Engineer: The target is Holliday junction resolvase from the TACK group: MNRQYARGRAYEYKALIKLREEGWLAQRSAASHSPIDIFAGKGAQTVLIQIKSGKARVKEADRQVLREWAQAFNAKAEIWHFQKRKAISVELVFP

The starting nanobody, numbered sequentially along its chain, is: DVQLVESGGGLVQPGGSLRLSCAASESIFSVNYMAWYRQGPGEQRELVAVIFRGGSTDYADSVKGRFTISRDNAKNMVYLLMSNLRPEDTAVYYCNRLSPGPWGQGTQVTVSS

This is the structural model for those sequences.
């Protein structure tokens, strides 16, 4: 298993833990090639989350896909950035 | 408009403590996240602590165990309690909502004997 791929999966689980601590019902997407790594809901709010690890930059085309999905779901879209030794950084993509 | 006013900085000896405050406009508490950043001399601004709306937190390793971020949603306030301060903590500290600007003026923390 590629170490970056395995680290990305570990970060998805860390994000789920954080969301559940915050009272969200949250689940990983099982679909390959999905732009959404995590779907979460709390009350009337829905958030769609893509997980990024390391210093990789997110392409604008990827942000546009997230916006389209968020619009379709009437949801917010976020990118959660994980880097070793750094705090979780959350980027609001939509609205 | 978003307004962010940082305060509580100052000159402190190594091992000392400071409590930073951030007064934020009401629109900030429509988002799930507040954070403290810092920018040292000649350095890029870095994220040091984040707090979620429900009170969950996360920290950079360099400050974990020494800094505590907290929020008071009723007062639209975010705080950073800094203890056991070291010279490398010297920086201008900024609060924000994990979005691109605008930024406040920040509050200077200087740790020196």
């Amino acid at each position: 298993m590629n170490r970056q791929y395995a680290r990305g999966r570990a970060y998805e689980y860390k994000a789920l833990i954080k969301l559940r601590e915050e009272g969200w019902l949250a689940q990983r997407s099982a679909a390959s090639h999905s732009p959404i790594d995590i779907f979460a809901g709390k009350g009337a709010q829905t958030v769609l989350i893509q997980i990024k690890s390391g210093k990789a930059r997110v392409k604008e085309a990827d942000r546009q896909v997230l916006r389209e999905w968020a619009q379709a779901f009437n949801a917010k879209a976020e990118i959660w950035h994980f880097q070793k030794r750094k705090a979780i950084s959350v980027e609001l993509v939509f609205p | 408009d978003v307004q962010l006013v940082e305060s509580g900085g100052g000159l402190v000896q190594p091992g000392g403590s400071l409590r930073l405050s951030c007064a934020a406009s009401e629109s900030i508490f429509s988002v799930n996240y507040m954070a403290w950043y810092r920018q040292g001399p000649g350095e890029q601004r870095e994220l040091v602590a984040v707090i979620f709306r429900g009170g969950s937190t996360d920290y950079a390793d360099s400050v974990k165990g020494r800094f505590t971020i907290s929020r008071d949603n009723a007062k639209n306030m975010v705080y950073l309690l800094m203890s056991n301060l070291r010279p490398e903590d010297t920086a201008v500290y900024y609060c924000n909502r994990l979005s691109p600007g605008p930024w406040g003026q920040g509050t200077q923390v200087t740790v020196s004997s």

Analyst: Every structure and outcome here comes from computed predictions, not from measurements of binding.

Engineer: What does S56->L do in the binder's CDR2?

Analyst: It ranks far worse than the start. S56 rests against target E22 and hydrogen bonds to it through both backbone and side chain, whereas the leucine variant has no reliable placement. Losing the hydroxyl beside an acidic residue may be the cost.

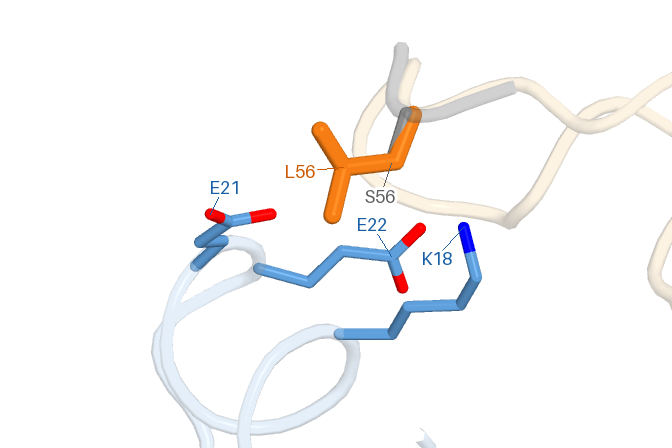
S56->L is shown near target K18, E21 and E22, with the old side chain gray, the new one orange and target residues blue. Here and below, any dashes link polar atoms that lie close in one sampled model; the discussion ignores those that don't recur across predictions.

Engineer: And R53->S, in the same loop?

Analyst: That ranks worse than the start. Binder R53 only grazes target E22, and the serine variant cannot be placed with confidence, so the contacts do not explain the drop.

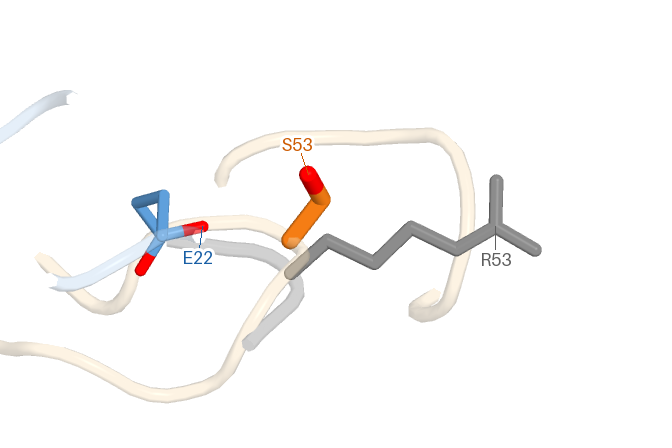
R53->S is shown beside target E22.

Engineer: How does F52->L fare, also in CDR2?

Analyst: By the model, it is far less likely to bind than the start. Binder F52 lies against target K18, E22 and W80, and with leucine the docking becomes uncertain. A smaller, branched side chain probably cannot cover that patch as a flat ring does.

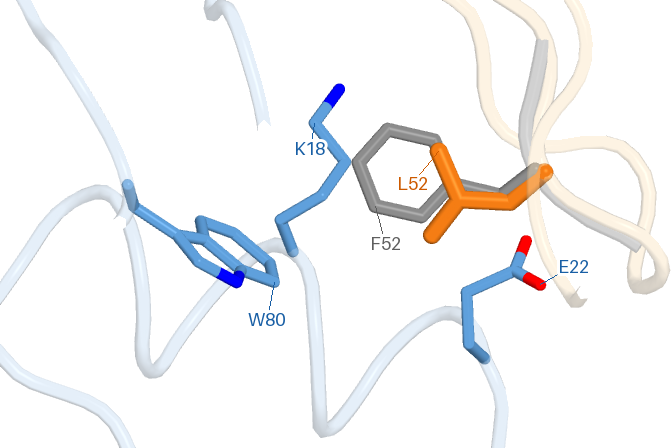
F52->L is overlaid on the earlier pose, with target K18, E22 and W80.

Engineer: What about S99->R in CDR3?

Analyst: It is computed to be strongly unfavorable, so the start remains the running best. Binder S99 just brushes target L92, and arginine gives no dependable complex. It may be too long for that spot.

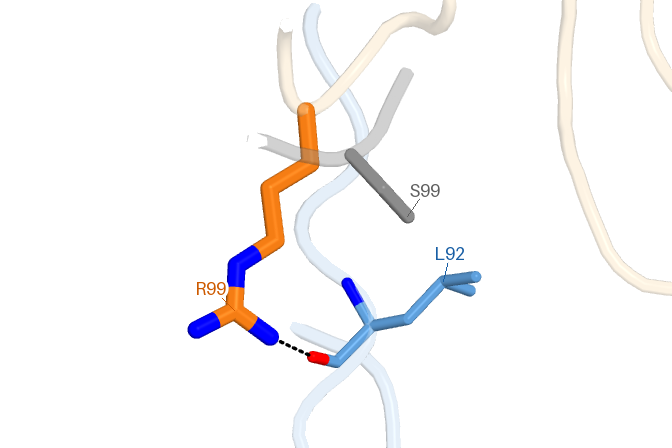
S99->R appears next to target L92.

Engineer: Back in CDR2, what comes of S56->E?

Analyst: It ranks far worse than the start. Serine's hydrogen bonds to target E22 give way to an uncertain arrangement. Glutamate lacks the hydroxyl and would plausibly be repelled by target E21 and E22.

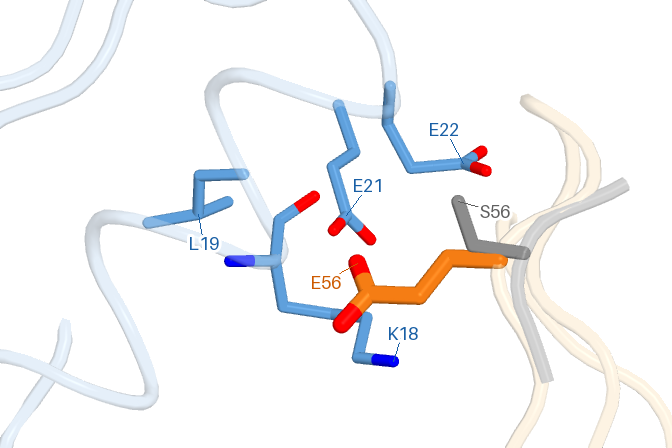
S56->E is laid onto the earlier pose, near target K18, E21 and E22.

Engineer: And S56->T?

Analyst: This ranks better and becomes the running best. T56 keeps the hydrogen bonds to target E22 and also nestles against target K18 and E21, while binder D58 gains packing and a salt bridge with K18. Threonine seems to preserve the useful hydroxyl while adding a methyl group against the target helix.

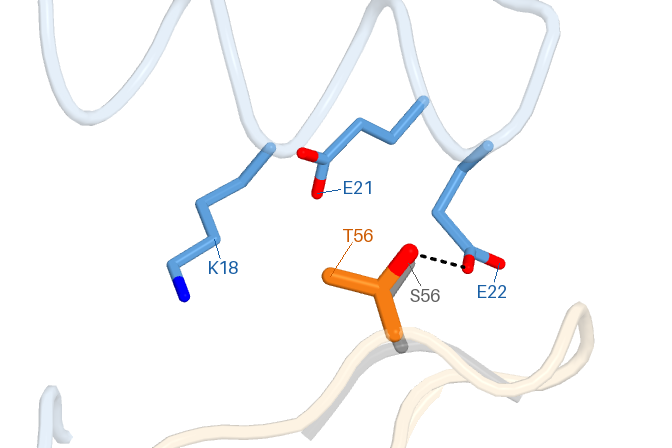
S56->T is shown with target K18, E21 and E22.

Engineer: From there, what does T56->Q do?

Analyst: The swap is computed to be highly unfavorable. Threonine fits against target K18, E21 and E22, but the glutamine variant finds no clear position. Glutamine can hydrogen bond too, which suggests that polarity is not enough and a short hydroxyl side chain matters.

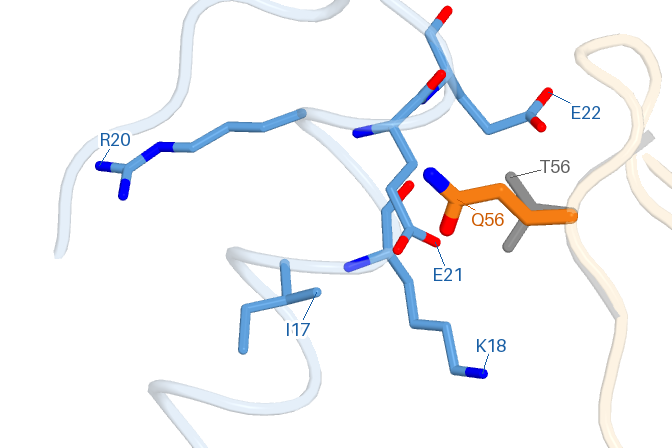
T56->Q is superimposed on the earlier pose, near target K18, E21 and E22.

Engineer: What happens to S99->R with T56 in place?

Analyst: It ranks far worse than the running best. Binder S99 now lightly touches target V90 and L92, and arginine again leaves the complex uncertain. The change in CDR2 apparently makes no room for it.

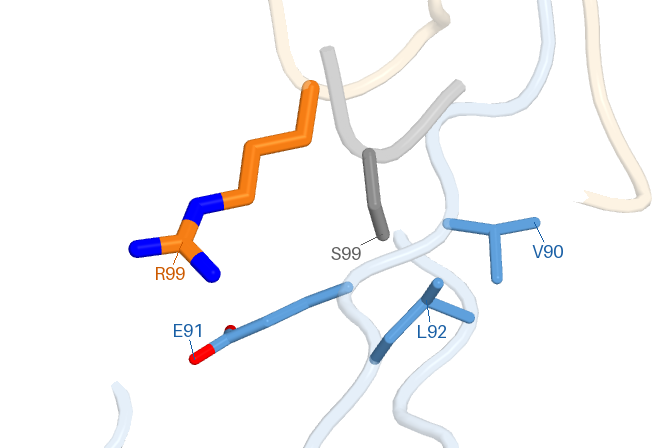
S99->R is drawn with target V90, E91 and L92.

Engineer: And the opposite charge, S99->E?

Analyst: That is far less likely to bind, by the model. Serine's faint contact with target V90 and L92 is replaced by no trustworthy arrangement. Since both charges fare badly, the trouble may be size, or any charge beside these nonpolar residues.

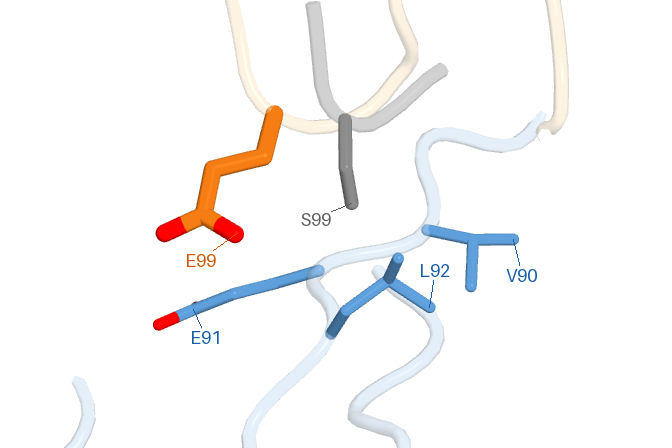
S99->E is drawn with target V90, E91 and L92.

Engineer: How does the trial of Y33->H in CDR1 turn out?

Analyst: It ranks better, and H33 joins T56 in the running best. Histidine keeps tyrosine's hydrogen bond to target E78 and its contact with target V90, but no longer presses against E78. Binder R53 gains a salt bridge to E78, though it also nears the like charge of target K76, and binder F52 reaches target I88. Binder F52 and G55 lose contacts with target E22, as T56 does with target E21. The smaller ring may let the loops settle differently.

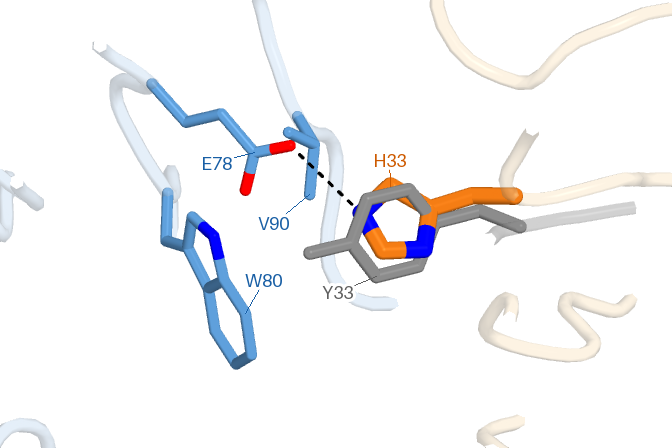
Y33->H appears with target E78, W80 and V90.

Engineer: What does F52->M do in CDR2?

Analyst: It ranks worse, so F52 stays. Phenylalanine contacts target K18, W80 and I88, while methionine keeps only W80. Binder S99 gains a hydrogen bond to the backbone of target L92, apparently too little to compensate. As with leucine, the broad ring seems to be missed.

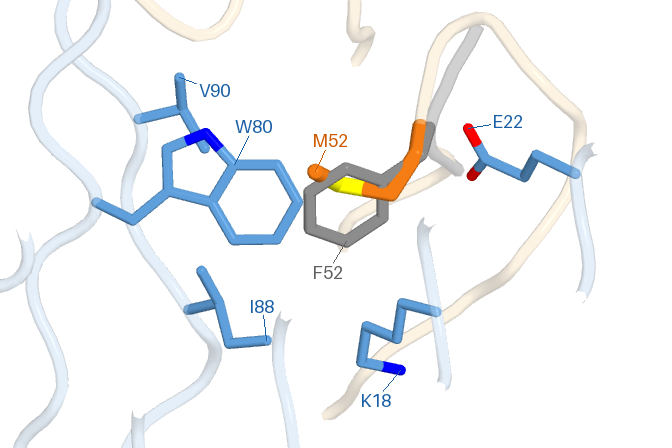
F52->M is shown among target K18, E22, W80, I88 and V90.

Engineer: And V50->H, nearby in CDR2?

Analyst: It is computed to be very unfavorable against the running best. Binder V50 only skims target A87 and I88, and the histidine variant has no convincing placement. A larger, polar ring might crowd that target loop.

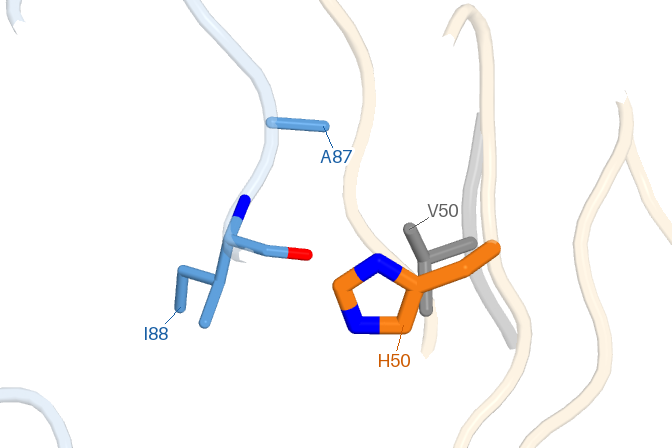
V50->H is shown beside target A87 and I88.

Engineer: What about N32->Y in CDR1?

Analyst: By the model it is more likely to bind, and it is carried forward. Neither residue makes a lasting target contact. Elsewhere, binder S99 now leans on target E91 and hydrogen bonds to the backbone of target L92. The effect looks indirect, and the contacts do not show how it arises.

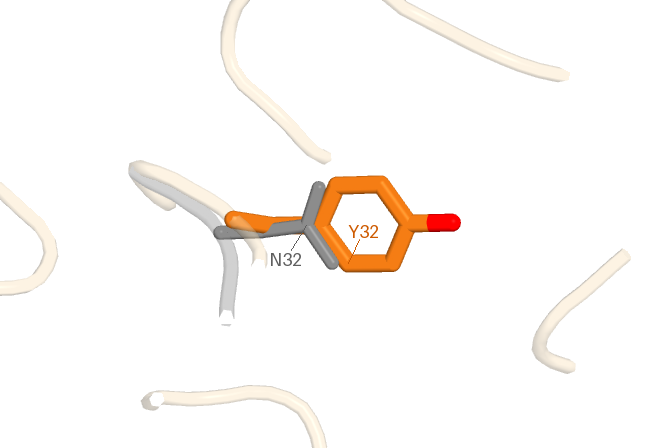
N32->Y is shown with no target residue close enough to draw.

Engineer: How do R53->T and Y59->K do together in CDR2?

Analyst: The pair ranks better, and both enter the running best. Binder position 53 gives up its salt bridge to target E78, escapes the like charge of target K76 and gains a backbone hydrogen bond to target E22. Binder Y59 grazes target K86 and A87, and K59 only A87. Binder F52 and G55 regain their E22 contacts, while binder D58 settles against A87 and loses a salt bridge with target K14. CDR2 may sit better around E22, but neither swap can be credited alone, and the earlier serine result argues against simply removing arginine.

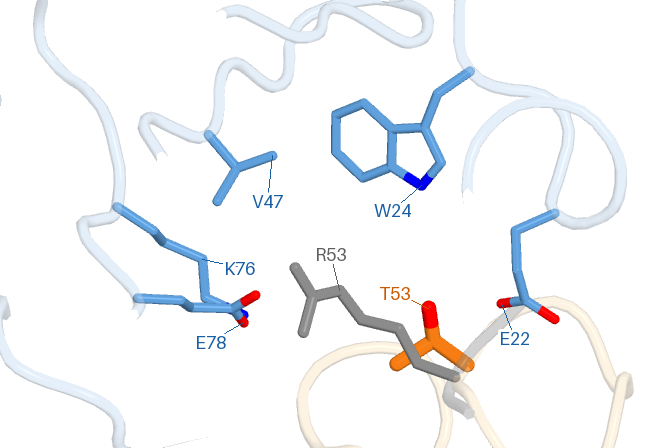
R53->T is shown near target E22, K76 and E78.

Engineer: What comes of S30->W in CDR1?

Analyst: It ranks far worse than the running best. Neither residue holds a steady contact with the target, and the only addition is binder T56 resting on target K18. The contacts leave this result unexplained.

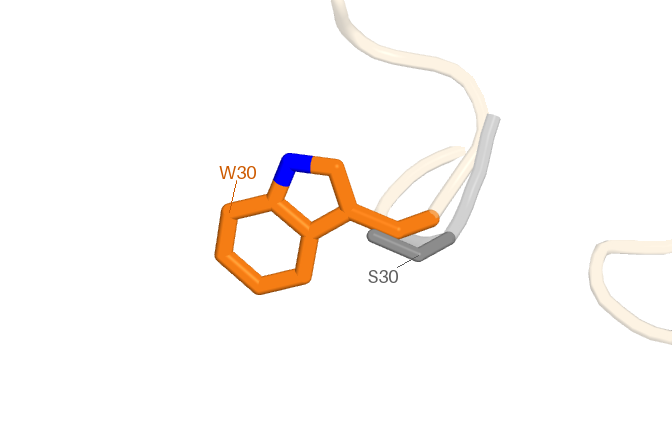
S30->W is shown with no target residue within drawing range.

Engineer: And D58->N in CDR2?

Analyst: That swap is computed to be strongly unfavorable. Binder D58 sits against target A87 and I88 and hydrogen bonds to the I88 backbone, while the asparagine variant cannot be reliably positioned. Their sizes are similar, so the carboxylate itself probably matters, through its charge or as a hydrogen bond acceptor.

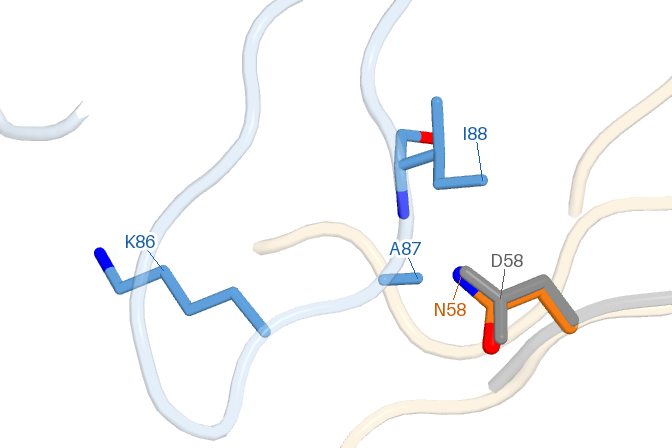
D58->N is overlaid on the earlier pose, with target K86, A87 and I88.

Engineer: What does D58->W do?

Analyst: It ranks far worse, and D58 stays. Aspartate's hold on target A87 and I88 gives way to an uncertain complex. Tryptophan also lacks the carboxylate, and its bulk may add to the problem.

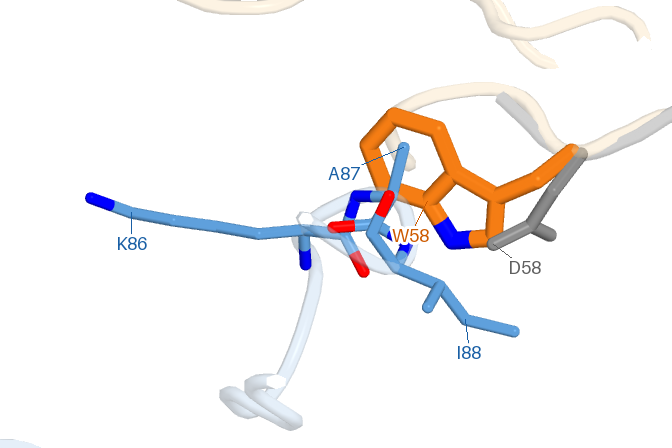
D58->W is laid onto the earlier pose, with target K86, A87 and I88.

Engineer: Which design ranks best overall?

Analyst: The one carrying N32->Y, Y33->H, R53->T, S56->T and Y59->K. It ranks far better than the start, and its interface is predicted with confidence.

Its sequence is: DVQLVESGGGLVQPGGSLRLSCAASESIFSVYHMAWYRQGPGEQRELVAVIFTGGTTDKADSVKGRFTISRDNAKNMVYLLMSNLRPEDTAVYYCNRLSPGPWGQGTQVTVSS

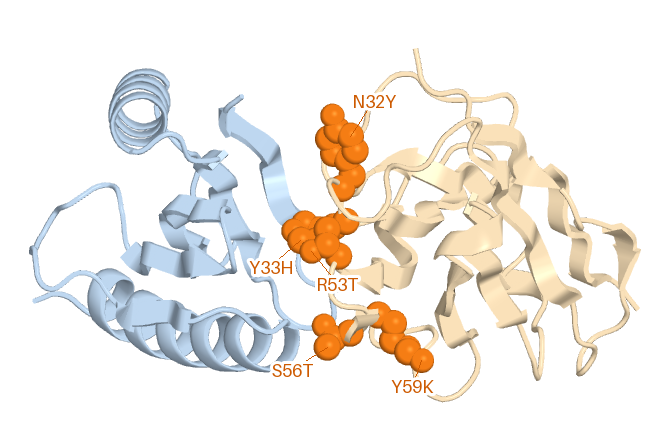
The whole final complex is shown with the target pale blue, the binder pale orange and side chains that differ from the start as orange spheres.

Engineer: What does this target want from a binder?

Analyst: The predictions favor a CDR2 that grips the target helix, with the backbone of binder residues 53 to 56 hydrogen bonding to target E22 and that of T57 to target K18. Within that loop they favor an aromatic ring at 52 against target W80 and its neighbors, a short hydroxyl side chain at 56, preferably threonine, and aspartate at 58 to meet the backbone of target I88. T53 and K59 are supported only as a pair.

In CDR1 they favor histidine at 33, facing target E78 and V90, and tyrosine at 32, which seems to act indirectly. In CDR3, a small serine at 99 suits the backbone of target L92. Binder L47, D61 and L98 also contact the target stretch from R85 to V90, though no trial tests them.

The predictions weigh against leucine or methionine at binder position 52, longer side chains at 56, loss of the carboxylate at 58, long charged residues at 99, histidine at 50 and tryptophan at 30.